A helical minibinder against an RNase A-like protein from Dorea

The surface our binder covers is a patchwork of helices, strands and loops on an RNase A-like domain-containing protein from Dorea. The binder, 63 residues long, lays its first helix and the following loop across it. All structures and binding outcomes here come from computation, and none has been measured.

Target sequence: MGYREYEKKLEYYQKLYDKTYMKIFFASLGDFGHMDEFHINMSNYKLKERLVKNDKEKKLKMASSFYGQKEEILKMTQDLLVDSAEELAEYMADEDDDEPWILMGNLSNNVTGRAFLRDRSHDWKEGPLTCSRFIIAIQKNHDGERFHVTSCYPVF

Starting binder: MNAEIKFIERRIARAIGYLMFLIDELNYKDMDDDERKEVIEEIREILQRIYELIMELEKEKKK

At the outset, the binder's Glu4 and Phe7 lie against the target's Tyr3. Its Lys6, Arg10, Arg11 and Arg14 form salt bridges with an acidic stretch running from target Glu86 to Asp97. Farther along, binder Tyr18 and Phe21 rest on target residues Glu99 to Ile102, while binder Tyr28 and Asp30 make backbone hydrogen bonds with target Lys61 and Lys59, respectively. Each design adds binder mutations to the best design so far and is compared with it.

Design 1 combines E4M, F7R and R14F, which according to the prediction make the binder worse at holding the target. Binder Met4 and Arg7 leave the target's Tyr3, with Arg7 turning to its Asp94. Phe14 reaches target Ile102 but cannot replace the arginine's salt bridges to Asp94 and Asp97. The binder shifts and loses other charge pairs too.

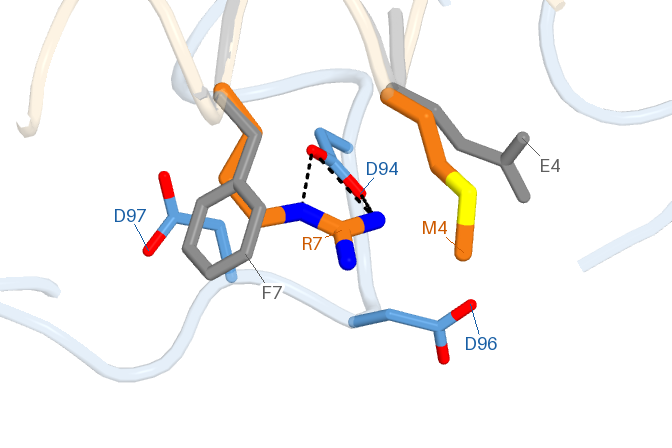
F7R and E4M with target Asp94, Asp96 and Asp97, the old binder overlaid on the new pose; old side chains are gray, new ones orange and target residues blue. The close-ups each come from a single predicted structure, whose polar contacts are dashed; the text follows the consensus of the predictions, so the two can differ.

Design 2 tests E4R and R14G, which greatly hurt predicted binding. The binder can no longer be placed reliably. Its Arg14 had paired with target aspartates while lying against Tyr91 and Trp101. Glycine can do neither and tends to destabilize helices, although the change at position 4 may contribute.

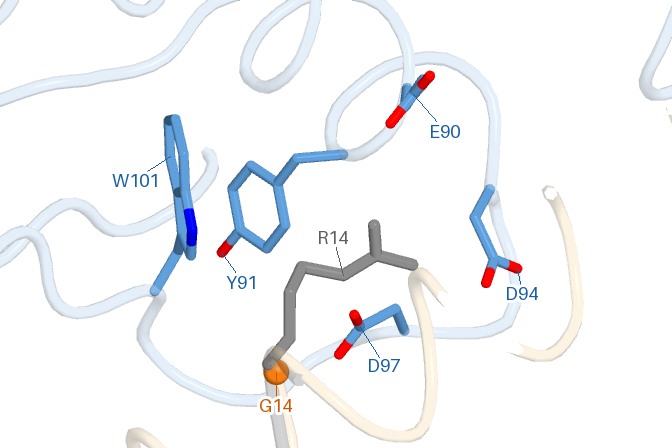
R14G with target Tyr91, Asp94, Asp97 and Trp101.

In design 3, what E4P, R11S and F21V do to computed binding is weaken it. The pose is uncertain, so we reason from the old contacts. Serine lacks the charge that tied binder Arg11 to target Asp94 and Asp96, valine offers target Ile102 less surface than phenylalanine, and proline may disturb the helix.

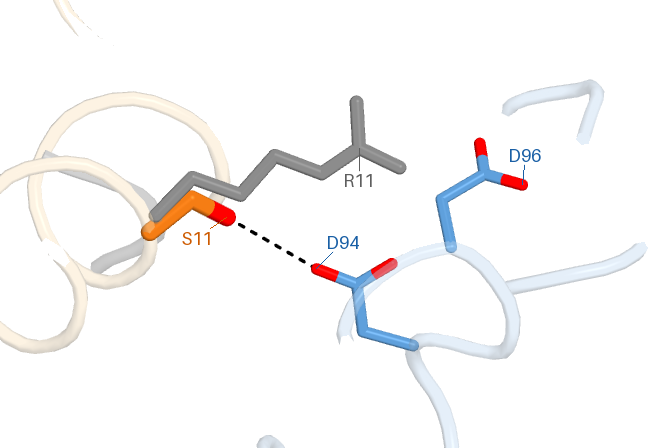
R11S with target Asp94 and Asp96.

Carrying F7W, R10Q and F21Y, design 4 is predicted to bind about as well as the starting binder. Binder Trp7 spreads onto target Met1 and Gly2 and hydrogen bonds to Asp94, while binder Tyr21 adds contact with target Ile135. Gln10, however, trades salt bridges with the target's Glu87 and Glu90 for hydrogen bonds to its Tyr6 and Glu90. Gains and losses may cancel, and these mutations are set aside.

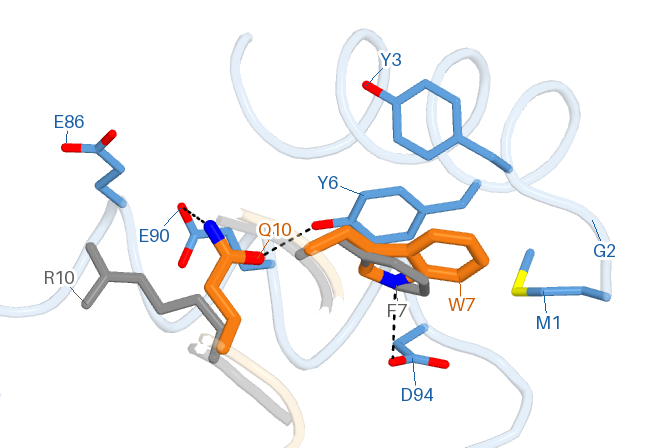
F7W and R10Q with target Met1, Gly2, Tyr3, Tyr6, Glu90 and Asp94.

For K6T and Y28L in design 5, the computed verdict is neutral. Binder Thr6 gives up the salt bridges to target Glu86 and Glu90. Leu28 touches target Lys61 but loses the tyrosine's backbone bond and its contacts with Met62, Leu117 and Phe156. New interactions, including binder Asp24 with target Arg133, may compensate. We keep the starting binder.

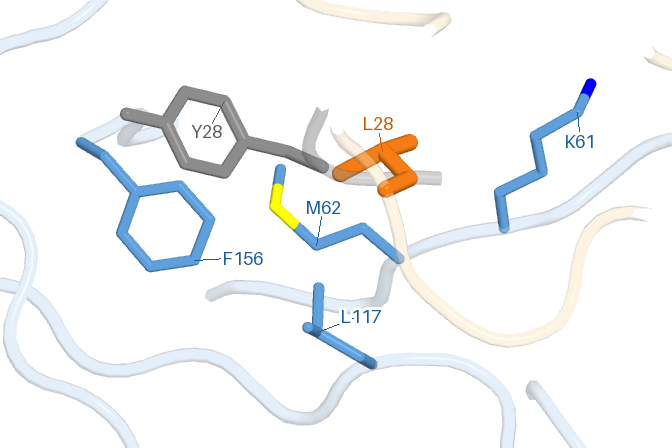
Y28L with target Lys61, Met62, Leu117 and Phe156, the old binder overlaid on the new pose.

Design 6 introduces F7M and R14Q, and the prediction makes it far worse at holding the target, with no trustworthy pose. Methionine removes the ring that met target Tyr3 and Tyr6. Glutamine is long and polar but uncharged, so it probably substitutes poorly for arginine beside target Asp94 and Asp97.

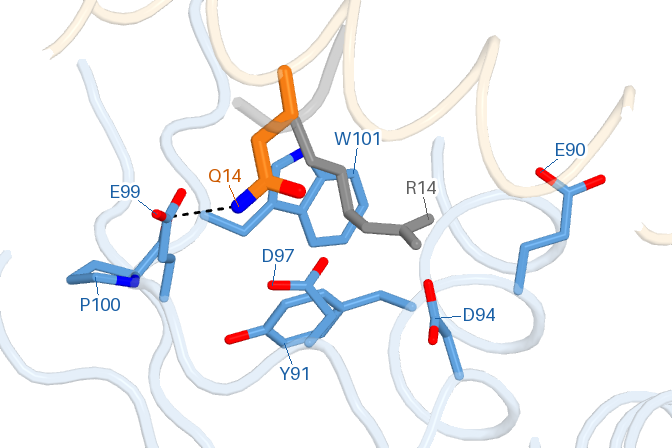
R14Q with target Tyr91, Asp94, Asp97 and Trp101.

Design 7 pairs E4V with F21Y, which help modelled binding. Binder Val4 keeps the contact with target Tyr3 while removing a negative charge from a helix that faces an acidic surface. Binder Tyr21 keeps target Ile102 and also reaches Ile135. Either could explain the gain, and both carry forward in what is now the best design so far.

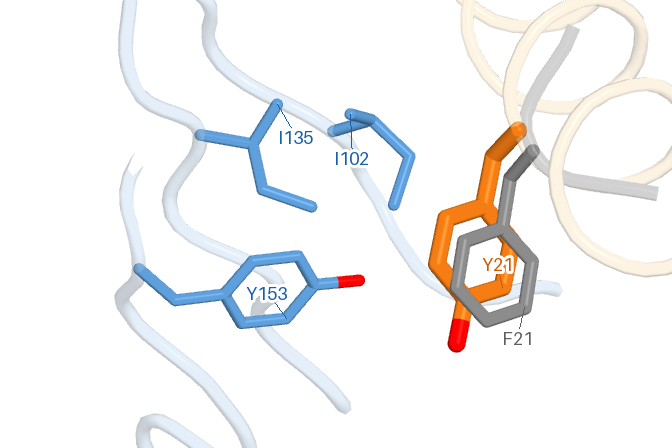
F21Y with target Ile102, Ile135 and Tyr153.

The predicted effect of R10Q and Y28R in design 8 is to weaken binding. Binder Gln10 again replaces salt bridges with hydrogen bonds. Arg28 only grazes target Lys61 and Met62, where tyrosine had bonded to their backbone and nestled against Met62, Leu117 and Phe156. Both sites give something up.

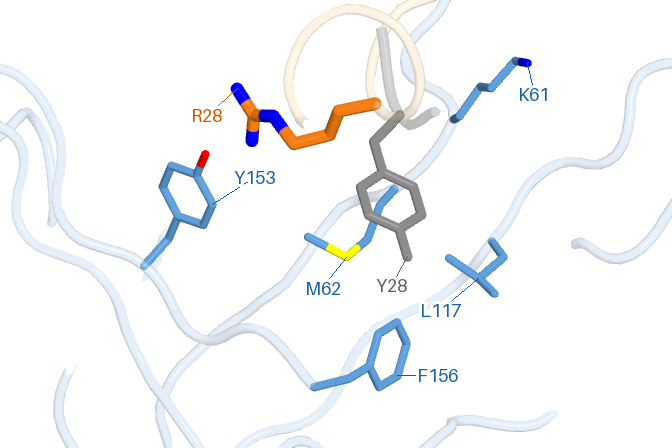
Y28R with target Lys61, Met62, Leu117 and Phe156.

With F7W, D24L and Y28R, design 9 is expected to bind better than the best design so far. Binder Trp7 adds contact with target Gly2 and a hydrogen bond to Asp94. Leu24 replaces an acid that had no lasting partner and brushes target Ile135. This time Arg28 keeps the backbone bonds to target Lys61 and Met62 and both touches and hydrogen bonds to Tyr153, despite the like charge of target Arg50 nearby. Binder Glu25 also bonds to Tyr153, and binder Leu26 to target Lys61. Arg28 thus sits differently than in design 8, suggesting that its fit depends on the rest of the binder. All three mutations are retained.

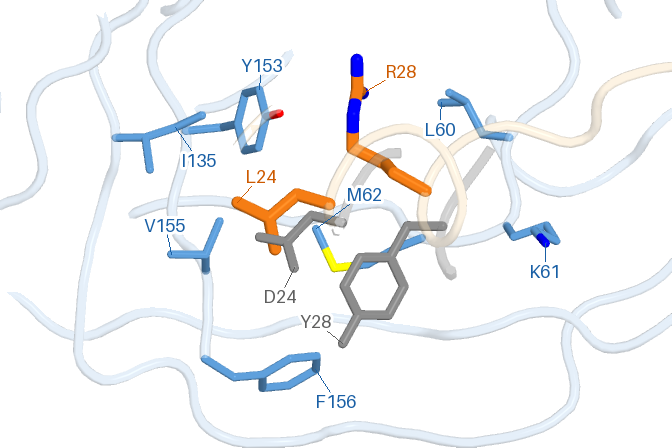
Y28R and D24L with target Lys61, Met62, Ile135 and Tyr153.

Turning to V4E and L26F in design 10, the modelled verdict is unfavorable. Binder Glu4 still touches target Tyr3, but Phe26 loses the backbone hydrogen bond to target Lys61. The result fits a preference for valine over glutamate at position 4, though the lost bond could equally explain it.

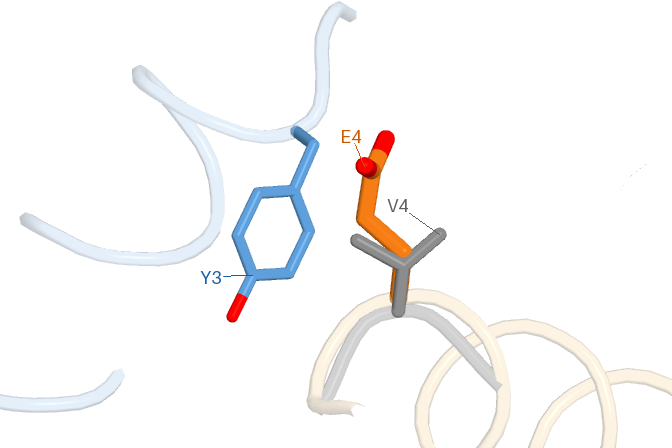
V4E with target Tyr3.

According to the prediction, R14G and Y21R leave design 11 far worse at holding the target, and its position is unresolved. Glycine again strips away the salt bridges of binder Arg14. Arginine at 21 brings a charge to where tyrosine covered the target's nonpolar Ile102, Ile135 and Ala137, a likely mismatch.

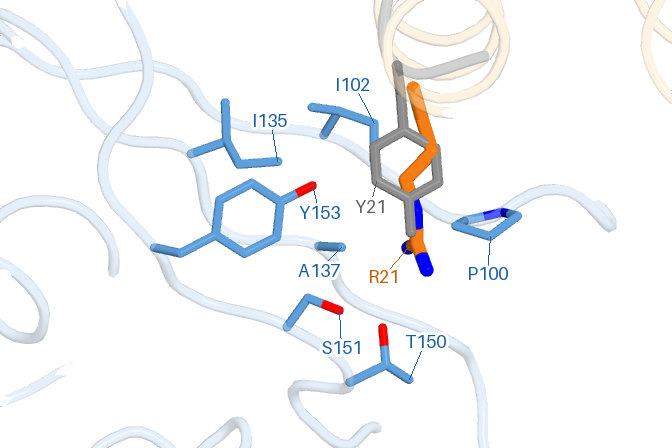
Y21R with target Ile102, Ile135 and Ala137, the variant overlaid on the earlier design's pose.

Design 12 evaluates R11M, D30V and R36L, which badly hurt computed binding. Binder Met11 loses touch with target Asp94 and Asp96. Val30 keeps its backbone bond to target Lys59 but forfeits the salt bridge to Arg118. Leu36 removes a positive charge near target Lys61, yet that relief apparently cannot offset charge pairs lost in both helix and loop.

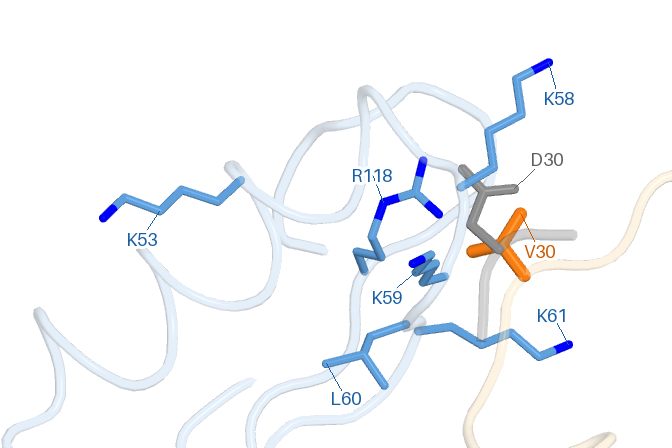
D30V with target Lys59, Lys61 and Arg118.

What R10H, K29W and R49Y do in design 13 is sharply weaken predicted binding, leaving no dependable pose. Histidine is shorter than arginine and mostly neutral, so it likely serves target Glu87 and Glu90 poorly. R49Y removes salt bridges from the binder's second helix to target Asp97 and Glu99. Binder Lys29 made only glancing contact, so the effect of tryptophan there is unclear.

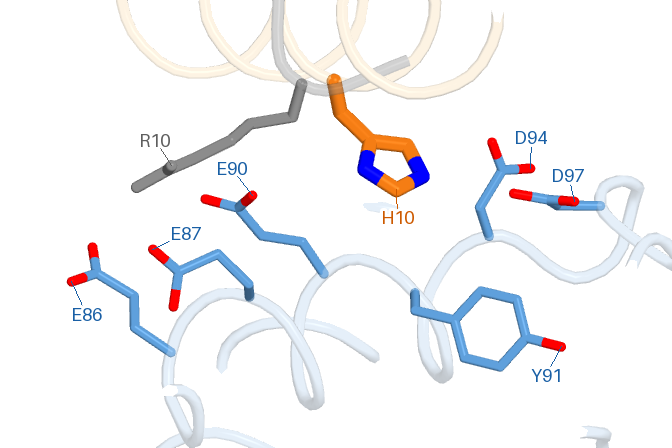
R10H with target Glu87 and Glu90.

Carrying R11H, Y18W and Y21L, design 14 is predicted to bind far worse than the best design so far. Its placement is doubtful. Histidine probably cannot sustain the salt bridges to target Asp94 and Asp96. The other mutations reshape the side chains that covered target Glu99, Pro100 and the Ile102 patch, so we cannot single out a cause.

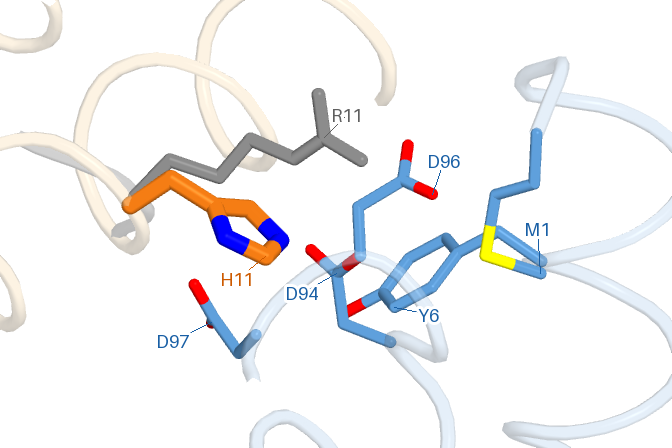
R11H with target Asp94 and Asp96, the variant overlaid on the earlier design's pose.

For R14M and Y21F in design 15, the computed verdict is strongly unfavorable, again without a settled pose. Phenylalanine at 21 was compatible with a defined pose in the starting binder, so suspicion falls on Met14. It can mimic the hydrocarbon stem of arginine, but offers no charge to target Asp94 and Asp97.

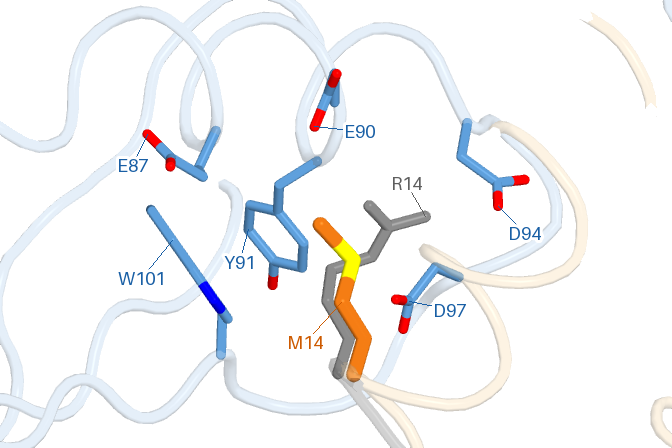
R14M with target Tyr91, Asp94, Asp97 and Trp101.

Design 16 brings A3G, A13K and D32P, which the prediction says make the binder better at holding the target. Binder Lys13 forms a salt bridge with target Glu87, where alanine had no regular partner. Gly3, like the alanine before it, skims target Tyr3, and Pro32 makes no lasting target contact. Binder Arg36 also no longer sits close to target Lys61. The new salt bridge is a plausible cause, though it is not tested alone, and all three mutations carry forward.

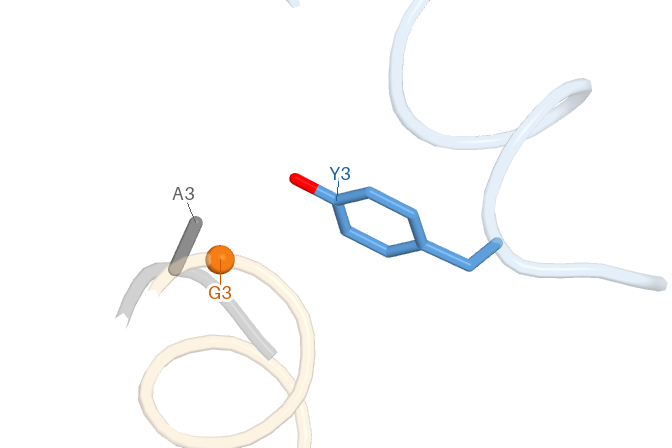
A3G with target Tyr3.

Design 17 tests K6Q and R28H, which hurt modelled binding severely. Binder Gln6 loses target Glu86 and Glu90. His28 touches target Lys61 and Leu117 but gives up the backbone bonds and the hold on Tyr153. The binder shifts, and the hydrogen bonds of its Glu25 and Leu26 go too. Since design 5 tolerated losing Lys6, disruption around position 28 may matter more.

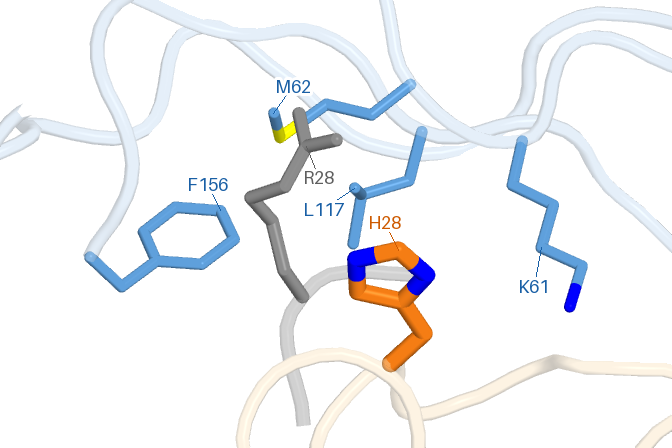
R28H with target Lys61, Met62 and Leu117, the old binder overlaid on the new pose.

The expected effect of K6Y and N27I in design 18 is to weaken binding greatly. No reliable pose emerges. Tyrosine removes the charge facing target Glu86 and Glu90, while binder Asn27 had only brushed target Lys61. These old contacts do not fully explain so large a drop.

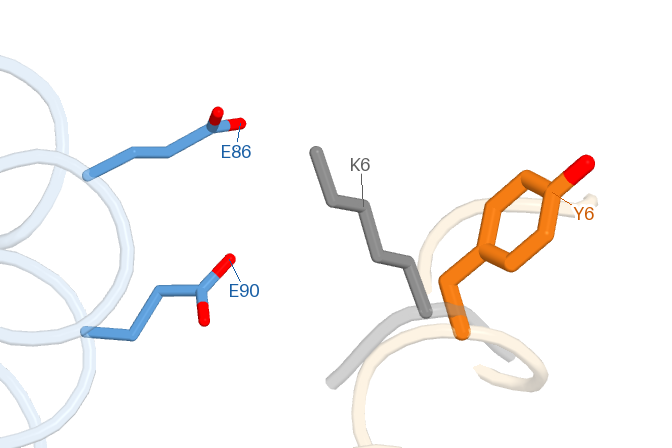
K6Y with target Glu86 and Glu90.

With K6Y, N27I and K29Y, design 19 is also predicted to bind far worse than the best design so far. Binder Tyr6 hydrogen bonds to target Glu90 in place of the salt bridges, Ile27 remains peripheral, and Tyr29 leans on target Lys58 and Leu60. Salt bridges to Lys58 appear, but binder Tyr21 loses target Ile135 and binder Glu25 loses target Tyr153. Adding K29Y to design 18 therefore yields a defined pose without rescuing predicted binding.

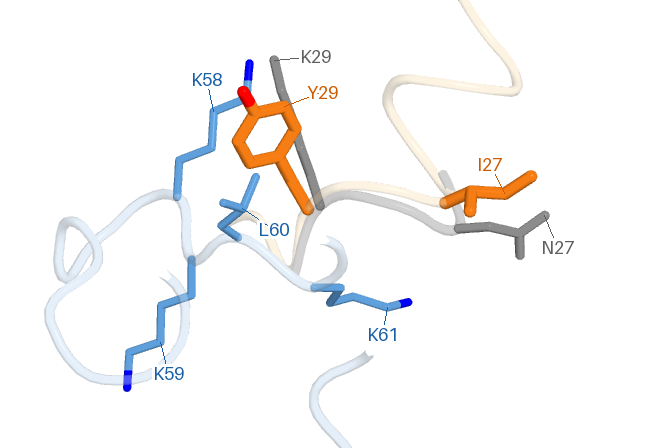
K29Y and N27I with target Lys58, Lys59, Leu60 and Lys61.

The best design overall is design 16, which carries A3G, E4V, F7W, A13K, F21Y, D24L, Y28R and D32P. It is predicted to bind far better than the starting binder, and its interface is modelled with confidence.

Final binder: MNGVIKWIERRIKRAIGYLMYLILELNRKDMPDDERKEVIEEIREILQRIYELIMELEKEKKK

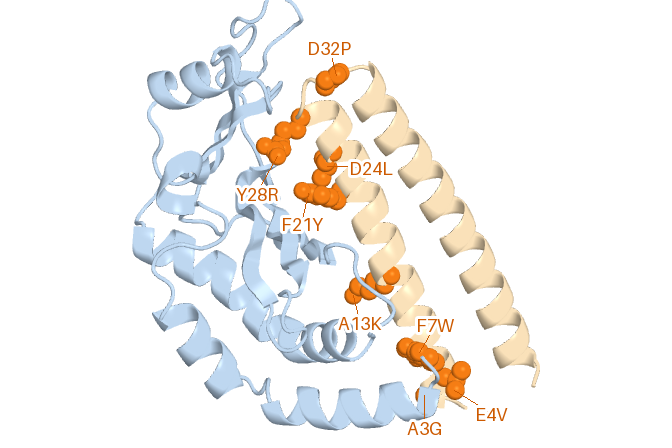
The whole final complex, with the target pale blue, the binder pale orange and side chains that differ from the start as orange spheres.

What does this target want? Because mutations came in groups, the lessons are inferences, but the predictions chiefly favor positive charge along its acidic stretch. Binder Arg14 meets target Asp94 and Asp97 while resting on Tyr91 and Trp101, and binder Arg11 meets Asp94 and Asp96. Every design replacing either has weaker predicted binding. Binder Arg10 and Lys13, together with Lys6, serve the target's Glu86, Glu87 and Glu90, although positions 6 and 10 each tolerate an uncharged residue in one combination.

On either side, the predictions favor rings and nonpolar contact: valine at binder position 4 and tryptophan at 7 against the target's N-terminal residues, tyrosine at 18 over its Pro100, and tyrosine at 21 over its Ile102, Ile135 and Ala137. At the far end they favor backbone hydrogen bonds to target Lys59, Lys61 and Met62, an arginine at 28 when it can reach target Tyr153, and an aspartate at 30 for target Arg118. They argue against neutralizing the central arginines, putting a small or charged side chain at 21, and trading the contacts around target Lys61 and Tyr153 for new ones at the edge.